Side-chain changes at an antibody interface with a bacterial DUF86 protein

The starting design was an antibody Fv set against a largely helical surface of a bacterial DUF86 domain-containing protein. All structures and effects described here came from computational prediction, and none was measured.

Target sequence: MINKTLIKDRLVLLDNYLDALRSLASLPKNAFMSDKRNAAATESFLRRSLEAIFDIGRHILAKSGRMDMAAEYKAIAKGLEDIGVVDTALSEKLVQMAGYRNRLVHMYGIISDEELYDIITTELGDIREFIAAIKEYIN

Starting design: VH: DVQLQESGPSLVKPSQTLSLTCSVTGDSITNDRWSWIRKFPGNRLEYMGYVDTNGDTYYNPSLKSRISITRDTSKNQYYLDLNSVTTEDTATYYCANVDMEYWGQGTLVTVSA VL: DIVLTQSPATLSVTPGNSVSLSCRASQSVKVWVHWYQQKSHESPRLLIKAASRLQSGIPSRFSGSGSGTDFTLSINSVETEDFGMYFCQQARGHNRTFGGGTKLEIK

Predicted complex (target, then binder):
């Protein structure tokens, strides 16, 4: 049985992280780049967002009898598509998110402040699409 | 709740550009993916394409050379431009979100000289 | 291009009887088929998402099943308000193609 309360609590966290990322994305590029704290906060909120996304996905797969798909983030994305939670377009975006999470965790200093700014100004819609898909699925 | 309304000309001459507007109320267009669909005489539906929450566009390959879907988030509107129309483009045009929960009422566009 | 073939093209039924509508995809779309109803002079209405997920506000006499290439919309005890066009749509990829439709009409 899917724990809807657990998922809803995680969606609240994800909404909060998304709001923080949008606030950072609202800064002009010059202002974002001039304060190293902006990039550090961006990295932290992105990482937490991606972890929450895949925690939700893993929970759904586990309770749907698909623990075989729950071991790696890329497998979680495909498993959610297979059982009708996310369509193929969103599944492909989740695979890209899995790659970014690995870079954020394992590759400090390789992701530039400029790339972080590009992500939050052009790709945050992907997080919103995931939130919408989960809300629709558990409703 | 979310409501969609198509607007634009009902008659377009061949070789011209068909331009339609979808006005969205009840939610920000940045919160969903938005599509254009058309229904030909004889009840055949054709998916034309969509714009995603990031503003990236995806088009039906048969229309890719002629179609443009854009949005204006400040007006909460998104648009269809279909270039070089022929009489075969005569149809009722619908706007809808990608998951098809919300549809506009549809607008009939006739292409004739 | 994924082609969806709906059958039959027209289905005549007496109210109270049950019907099944078929949608077949030219290649696997997993569970990603949606079903729509369109009555005369109205916009389409989403009935079923992802093969079997009944949408809020849709009567429980509607149900969907299938995966891969073969999908079915079932209507138990058809009511007079159910007559109209029914379309399936595949939603696996970006080009979300529609079937040709089935007209459900009174016998």
């Amino acid at each position: 049985m899917i724990n809807k309360t657990l998922i809803k609590d995680r969606l609240v966290l994800l909404d909060n992280y998304l709001d923080a990322l949008r606030s950072l994305a609202s800064l002009p590029k010059n202002a974002f780049m001039s304060d190293k704290r902006n990039a550090a906060a961006t990295e932290s909120f992105l990482r937490r967002s991606l972890e929450a996304i895949f925690d939700i996905g893993r929970h759904i797969l586990a309770k749907s009898g698909r623990m075989d798909m729950a071991a790696e983030y890329k497998a979680i994305a495909k498993g959610l598509e297979d059982i009708g939670v996310v369509d193929t377009a969103l599944s492909e975006k989740l695979v890209q998110m899995a790659g970014y999470r690995n870079r954020l965790v394992h590759m400090y200093g390789i992701i530039s402040d400029e790339e972080l700014y590009d992500i939050i100004t052009t790709e945050l819609g992907d997080i919103r699409e995931f939130i919408a898909a989960i809300k629709e699925y558990i409703n | 709740d979310v409501q969609l309304q198509e607007s634009g000309p009902s008659l377009v001459k061949p070789s011209q550009t068909l331009s339609l507007t979808c006005s969205v109320t009840g939610d920000s267009i940045t919160n969903d993916r938005w599509s254009w669909i058309r229904k030909f005489p004889g009840n055949r539906l054709e998916y034309m394409g969509y714009v995603d929450t990031n503003g990236d566009t995806y088009y039906n390959p048969s229309l890719k050379s002629r179609i443009s879907i854009t949005r204006d988030t400040s007006k909460n509107q998104y648009y269809l431009d279909l270039n070089s129309v022929t009489t075969e483009d005569t149809a009722t045009y619908y706007c809808a979100n990608v998951d098809m929960e919300y549809w506009g009422q549809g607008t009939l566009v006739t292409v004739s000289a | 291009d994924i082609v969806l073939t709906q059958s039959p093209a027209t289905l005549s039924v007496t109210p109270g009887n049950s019907v099944s509508l078929s949608c077949r995809a030219s290649q696997s779309v997993k569970v990603w088929v949606h079903w729509y109803q369109q009555k005369s002079h109205e916009s389409p209405r989403l009935l079923i998402k992802a093969a079997s997920r009944l949408q809020s506000g849709i009567p429980s006499r509607f149900s969907g099943s299938g995966s891969g290439t073969d999908f079915t919309l079932s209507i138990n005890s058809v009511e007079t308000e159910d007559f109209g066009m029914y379309f399936c749509q595949q939603a696996r990829g970006h080009n979300r193609t529609f079937g040709g439709g089935t007209k459900l009409e009174i016998k």

Residues are numbered sequentially along each chain, without an antibody numbering scheme. Heavy CDR-H2 lay against target Glu123 to Glu129, while the light chain covered target Glu81 to Ala89 and reached Glu136. Heavy Arg33 and light Arg96 both formed salt bridges with target Asp87. Each variant was built on and compared with the best design so far, termed the template.

1. Computationally, the binder carrying heavy Arg33→Glu and light Arg53→Thr/Arg92→Gly/Arg96→Tyr bound far less favorably than the template. No reliable pose emerged. Both salt bridges to target Asp87 were removed, along with that from light Arg53 to target Glu136. Trading four arginines for neutral or acidic residues probably suited this acidic surface poorly.

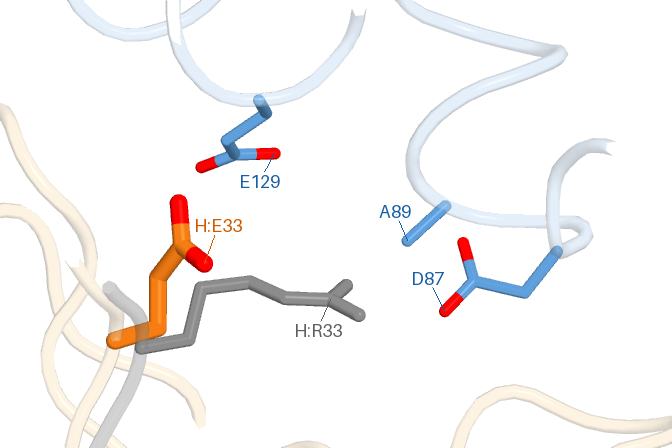
Heavy Arg33→Glu laid onto the earlier pose near target Asp87, Ala89 and Glu129, with the old side chain gray, the new one orange and target residues blue. Throughout, dashed lines are the polar contacts of just the one model drawn; some don't hold up in repeat predictions, and the text doesn't count them.

2. Owing to heavy Arg33→Phe and light Ala50→Leu/Ala91→Val/His94→Phe, the complex was predicted to weaken greatly. Its pose was again uncertain. Phenylalanine could not replace the salt bridge of heavy Arg33, and larger side chains may have crowded target Gly84 and Asp87, which the two alanines had only grazed.

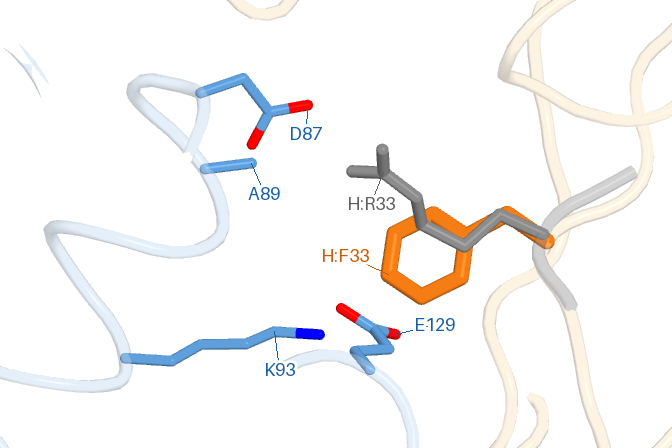
Heavy Arg33→Phe laid onto the earlier pose near target Asp87, Ala89, Lys93 and Glu129.

3. The set heavy Thr53→Val/Asn54→Leu and light Lys30→His was predicted to underperform the template by a wide margin. The model found no dependable placement. The two heavy residues had hydrogen-bonded to target Gly125, Asp126 and Glu129, and light Lys30 had paired with target Glu81 and Asp82. Losing so much polar chemistry together was a plausible cause.

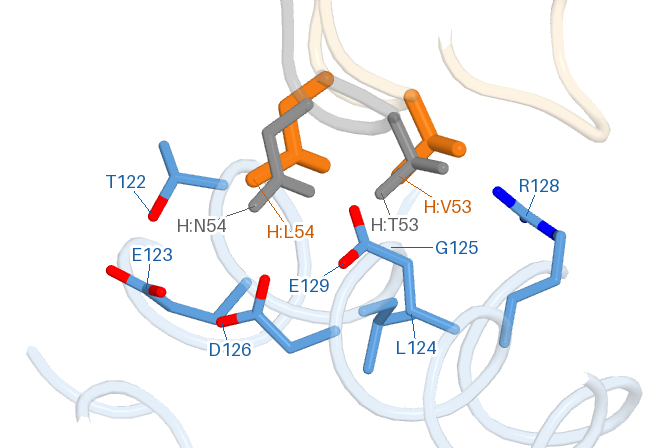
Heavy Thr53→Val/Asn54→Leu beside target Thr122 to Asp126, Arg128 and Glu129.

4. With heavy Asp99→Ser, modelled binding was comparable to that of the template. The CDR-H3 aspartate had sat near the like charge of target Asp87, whereas serine made no steady contact. Relieving that repulsion was apparently insufficient by itself, and the change was not retained.

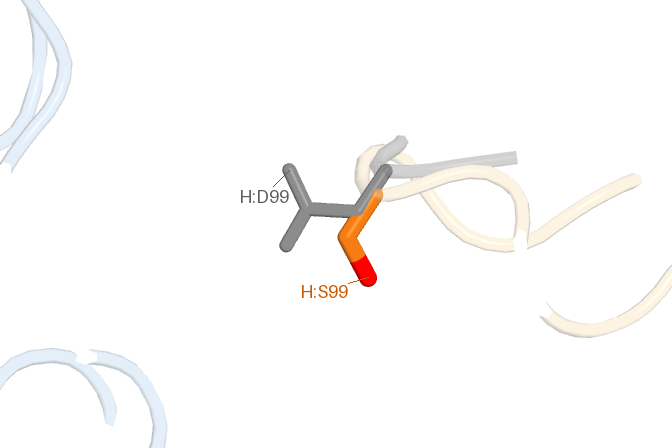
Heavy Asp99→Ser, with no target residue close enough to be drawn.

5. After light Arg92→Met, the predicted complex held much as before. Both residues hydrogen-bonded to target Thr88 through their own backbone, which probably explained why the CDR-L3 side chain could be exchanged. The template was unchanged.

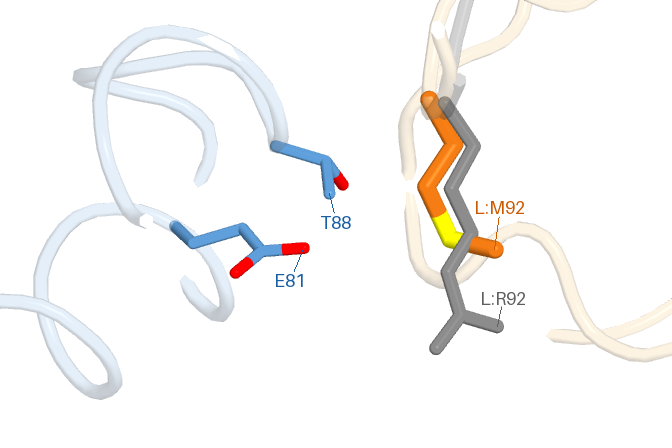
Light Arg92→Met near target Glu81 and Thr88.

6. The set heavy Asp99→Ser/Glu101→Arg and light Trp32→Gln was predicted to outperform the template. Glutamine gave up much of the tryptophan's packing along target Gly84 to Asp87, but hydrogen-bonded to the backbone of Val86 as well as Glu81. Heavy Ser99 now bonded to target Glu136, and heavy Arg101 lay at that residue's fringe. Heavy Arg33 gained a salt bridge to target Glu129, while light Arg53 lost its bridge to Glu136. A less negative CDR-H3 may have helped, although no single change could be credited. This variant became the template.

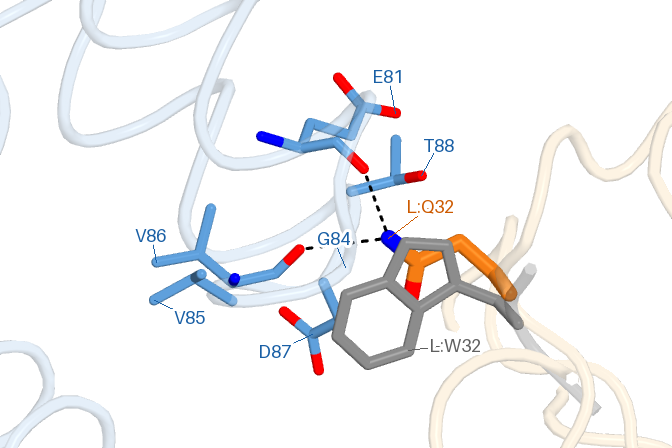
Light Trp32→Gln against target Glu81 and Gly84 to Thr88.

7. Computationally, the binder carrying light Gln55→Met/Ala91→Ser/Arg92→His/His94→Gln bound more favorably than the template. Light His92 kept the backbone bond to target Thr88, but the other new residues only brushed the target. Packing on target Ala89 disappeared, and light Lys30 lost both its salt bridge to target Glu81 and its unfavorable proximity to Lys78. These contacts did not clearly explain the gain. All four changes were carried forward.

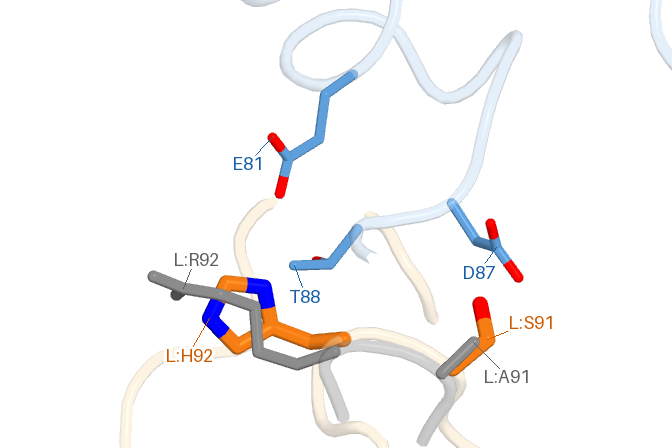
Light Ala91→Ser/Arg92→His near target Glu81, Asp87 and Thr88.

8. Following the reversion light Gln32→Trp, the complex was expected to be about as stable as before. Tryptophan kept the bond to the backbone of target Glu81 and exchanged that to Val86 for broader packing. The two ways of engaging this loop seemed equivalent, suggesting that glutamine alone had not driven the gain in variant 6. The template kept Gln32.

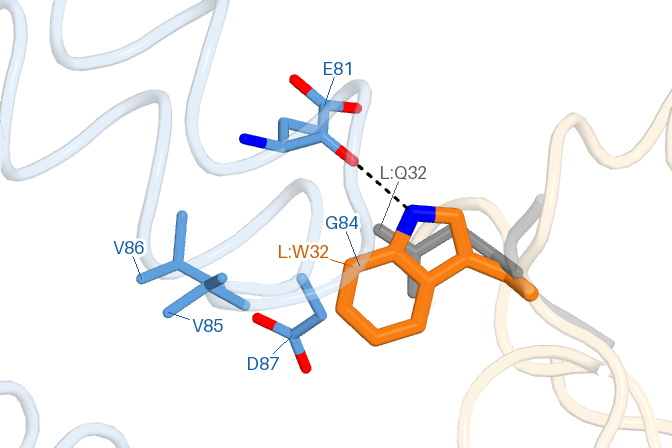
Light Gln32→Trp against target Glu81 and Gly84 to Asp87.

9. The set heavy Asp52→Asn and light Gln32→Trp/His92→Arg/Arg96→Tyr was predicted to underperform the template. Heavy Asn52 lost the salt bridge to target Lys93, and light Tyr96 offered Asp87 a hydrogen bond in place of a charge pair. Light Arg92 gained a bridge to target Glu81, evidently without compensating. Since tryptophan alone had been neutral, the two lost bridges were the likelier causes.

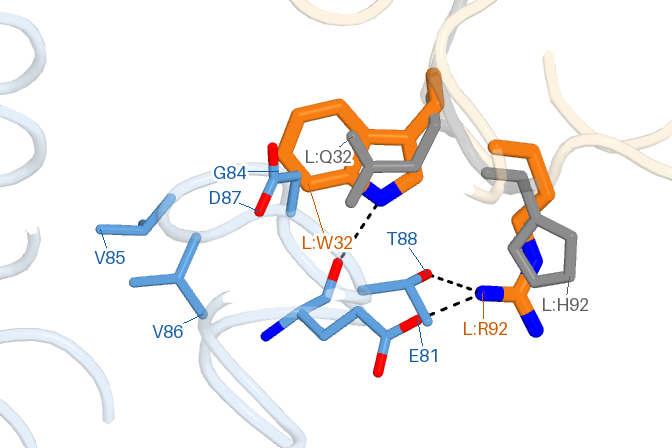
Light Gln32→Trp/His92→Arg beside target Glu81 and Gly84 to Thr88.

10. In the model, the binder carrying heavy Thr53→Asn/Ser99→Asp/Arg101→Asp and light Met55→Gln bound far less favorably than the template. Heavy Asn53 still packed on target Gly125 and Glu129 but lost the hydrogen bond to Gly125. Heavy Asp99 again approached target Asp87, and heavy Asp101 made no lasting contact. A more acidic CDR-H3 may have been repelled, despite the restored bridge from light Arg53 to target Glu136.

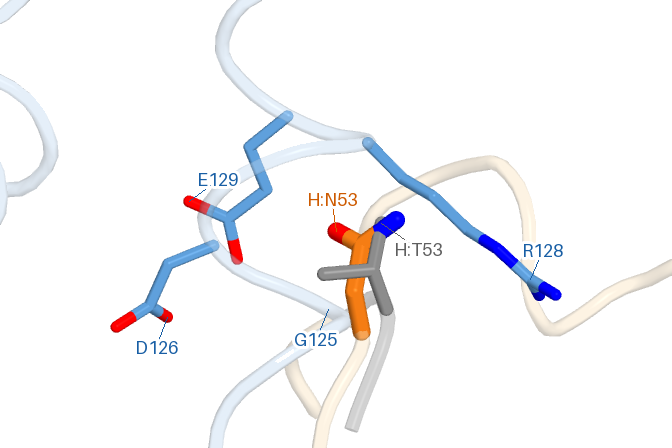
Heavy Thr53→Asn near target Gly125, Asp126, Arg128 and Glu129.

11. Owing to heavy Thr53→Ala alone, the complex was predicted to strengthen. Alanine gave up the hydrogen bond to target Gly125, kept the packing on Gly125 and Glu129, and bonded to Glu129 through its backbone. The hydroxyl was therefore dispensable, and a smaller side chain perhaps let CDR-H2 settle against the helix where glycine left its surface open. This variant became the template.

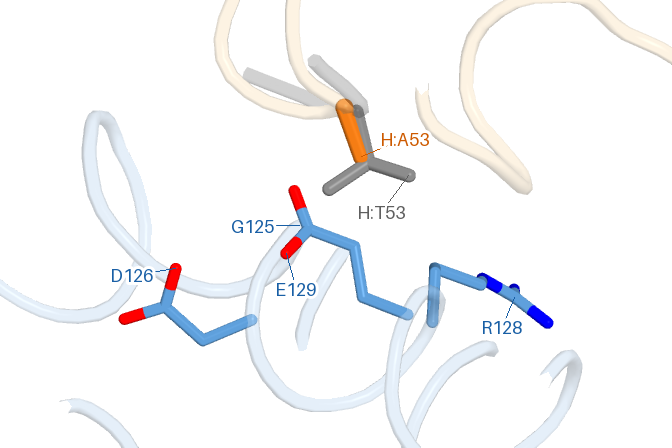
Heavy Thr53→Ala near target Gly125, Asp126, Arg128 and Glu129.

12. Heavy Thr30→Tyr was predicted to match the template. Threonine in CDR-H1 had scarcely reached target Arg128, whereas tyrosine packed on and hydrogen-bonded to both Arg22 and Arg128. Contacts with flexible arginines at the edge of the site may have been worth little, and the change was not kept.

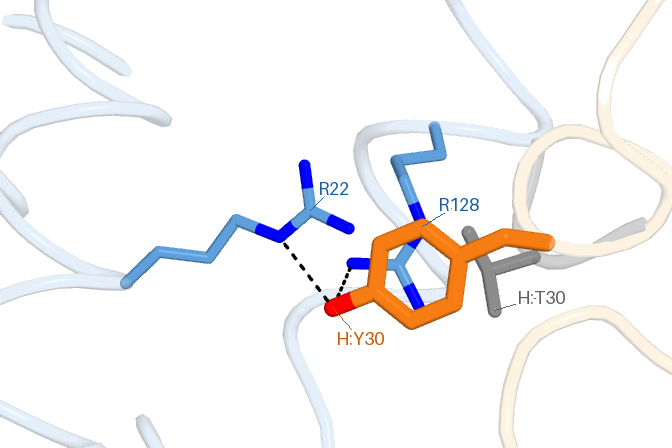
Heavy Thr30→Tyr beside target Arg22 and Arg128.

13. Computationally, the binder carrying heavy Asp32→Leu/Asp52→Thr and light Arg53→Phe/Arg96→Phe bound much less favorably than the template. The pose shifted, with heavy Leu32 packing on target Lys135 and Glu136 and heavy Thr52 bonding to Glu129. Neither phenylalanine held a steady contact, and heavy Asn54 lost its hold on target Glu123 and Asp126. As in variant 9, the bridges from heavy Asp52 and light Arg96 vanished together, suggesting that at least one helped anchor the Fv.

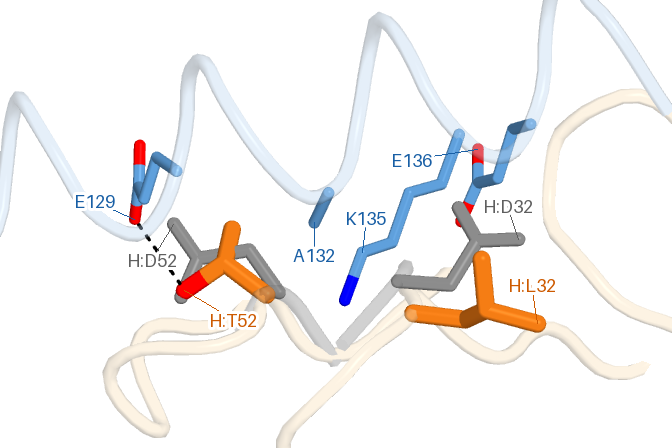
Heavy Asp32→Leu/Asp52→Thr near target Glu129, Ala132, Lys135 and Glu136, with the old binder laid onto the new pose.

14. With heavy Asn54→Gln and light Val31→Gln/Ser56→Val, the modelled complex weakened. The longer heavy Gln54 reached the backbone of target Thr122 but lost the hydrogen bond to Asp126. Light residue 31 still packed on target Ile83, and light residue 56 remained marginal to Asn139. The lost bond was the most visible explanation, though it was not tested alone.

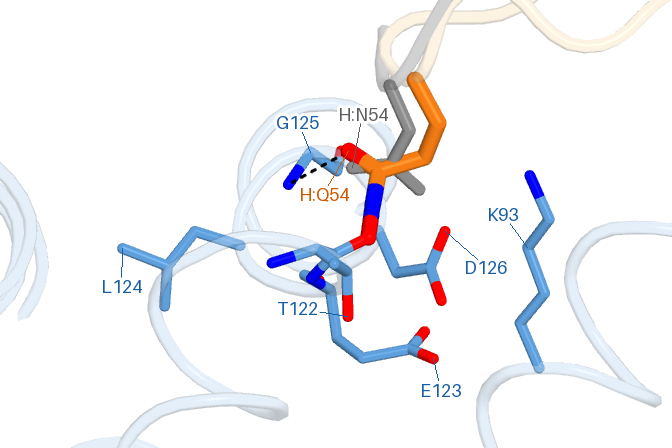
Heavy Asn54→Gln near target Lys93 and Thr122 to Asp126.

The best design overall was variant 11, which carried heavy Thr53→Ala/Asp99→Ser/Glu101→Arg and light Trp32→Gln/Gln55→Met/Ala91→Ser/Arg92→His/His94→Gln. It was predicted to bind far better than the starting design, and its interface was modelled with confidence.

Final design: VH: DVQLQESGPSLVKPSQTLSLTCSVTGDSITNDRWSWIRKFPGNRLEYMGYVDANGDTYYNPSLKSRISITRDTSKNQYYLDLNSVTTEDTATYYCANVSMRYWGQGTLVTVSA VL: DIVLTQSPATLSVTPGNSVSLSCRASQSVKVQVHWYQQKSHESPRLLIKAASRLMSGIPSRFSGSGSGTDFTLSINSVETEDFGMYFCQQSHGQNRTFGGGTKLEIK

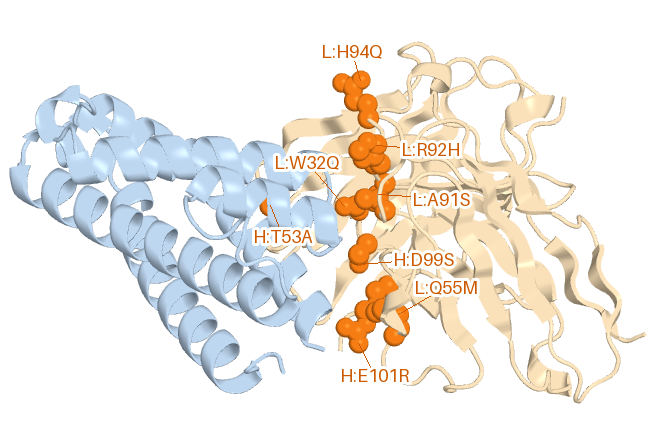
The whole final complex, with the target pale blue, the binder pale orange and side chains differing from the start shown as orange spheres.

Taken together, the predictions favored arginines at heavy 33 and light 96 to pair with target Asp87, and aspartate at heavy 52 to meet target Lys93. Against the target helix around Gly125, they favored a small alanine at heavy 53 and an asparagine at heavy 54 that could bond to Asp126. Light 32 accepted glutamine or tryptophan, both donors to the backbone of target Glu81, while light 92 tolerated varied side chains. Acidic residues at heavy 99 and 101 and hydrophobic replacements for the charged anchors appeared best avoided. Most of these preferences rested on grouped changes, and only heavy Ala53 produced a predicted gain in isolation.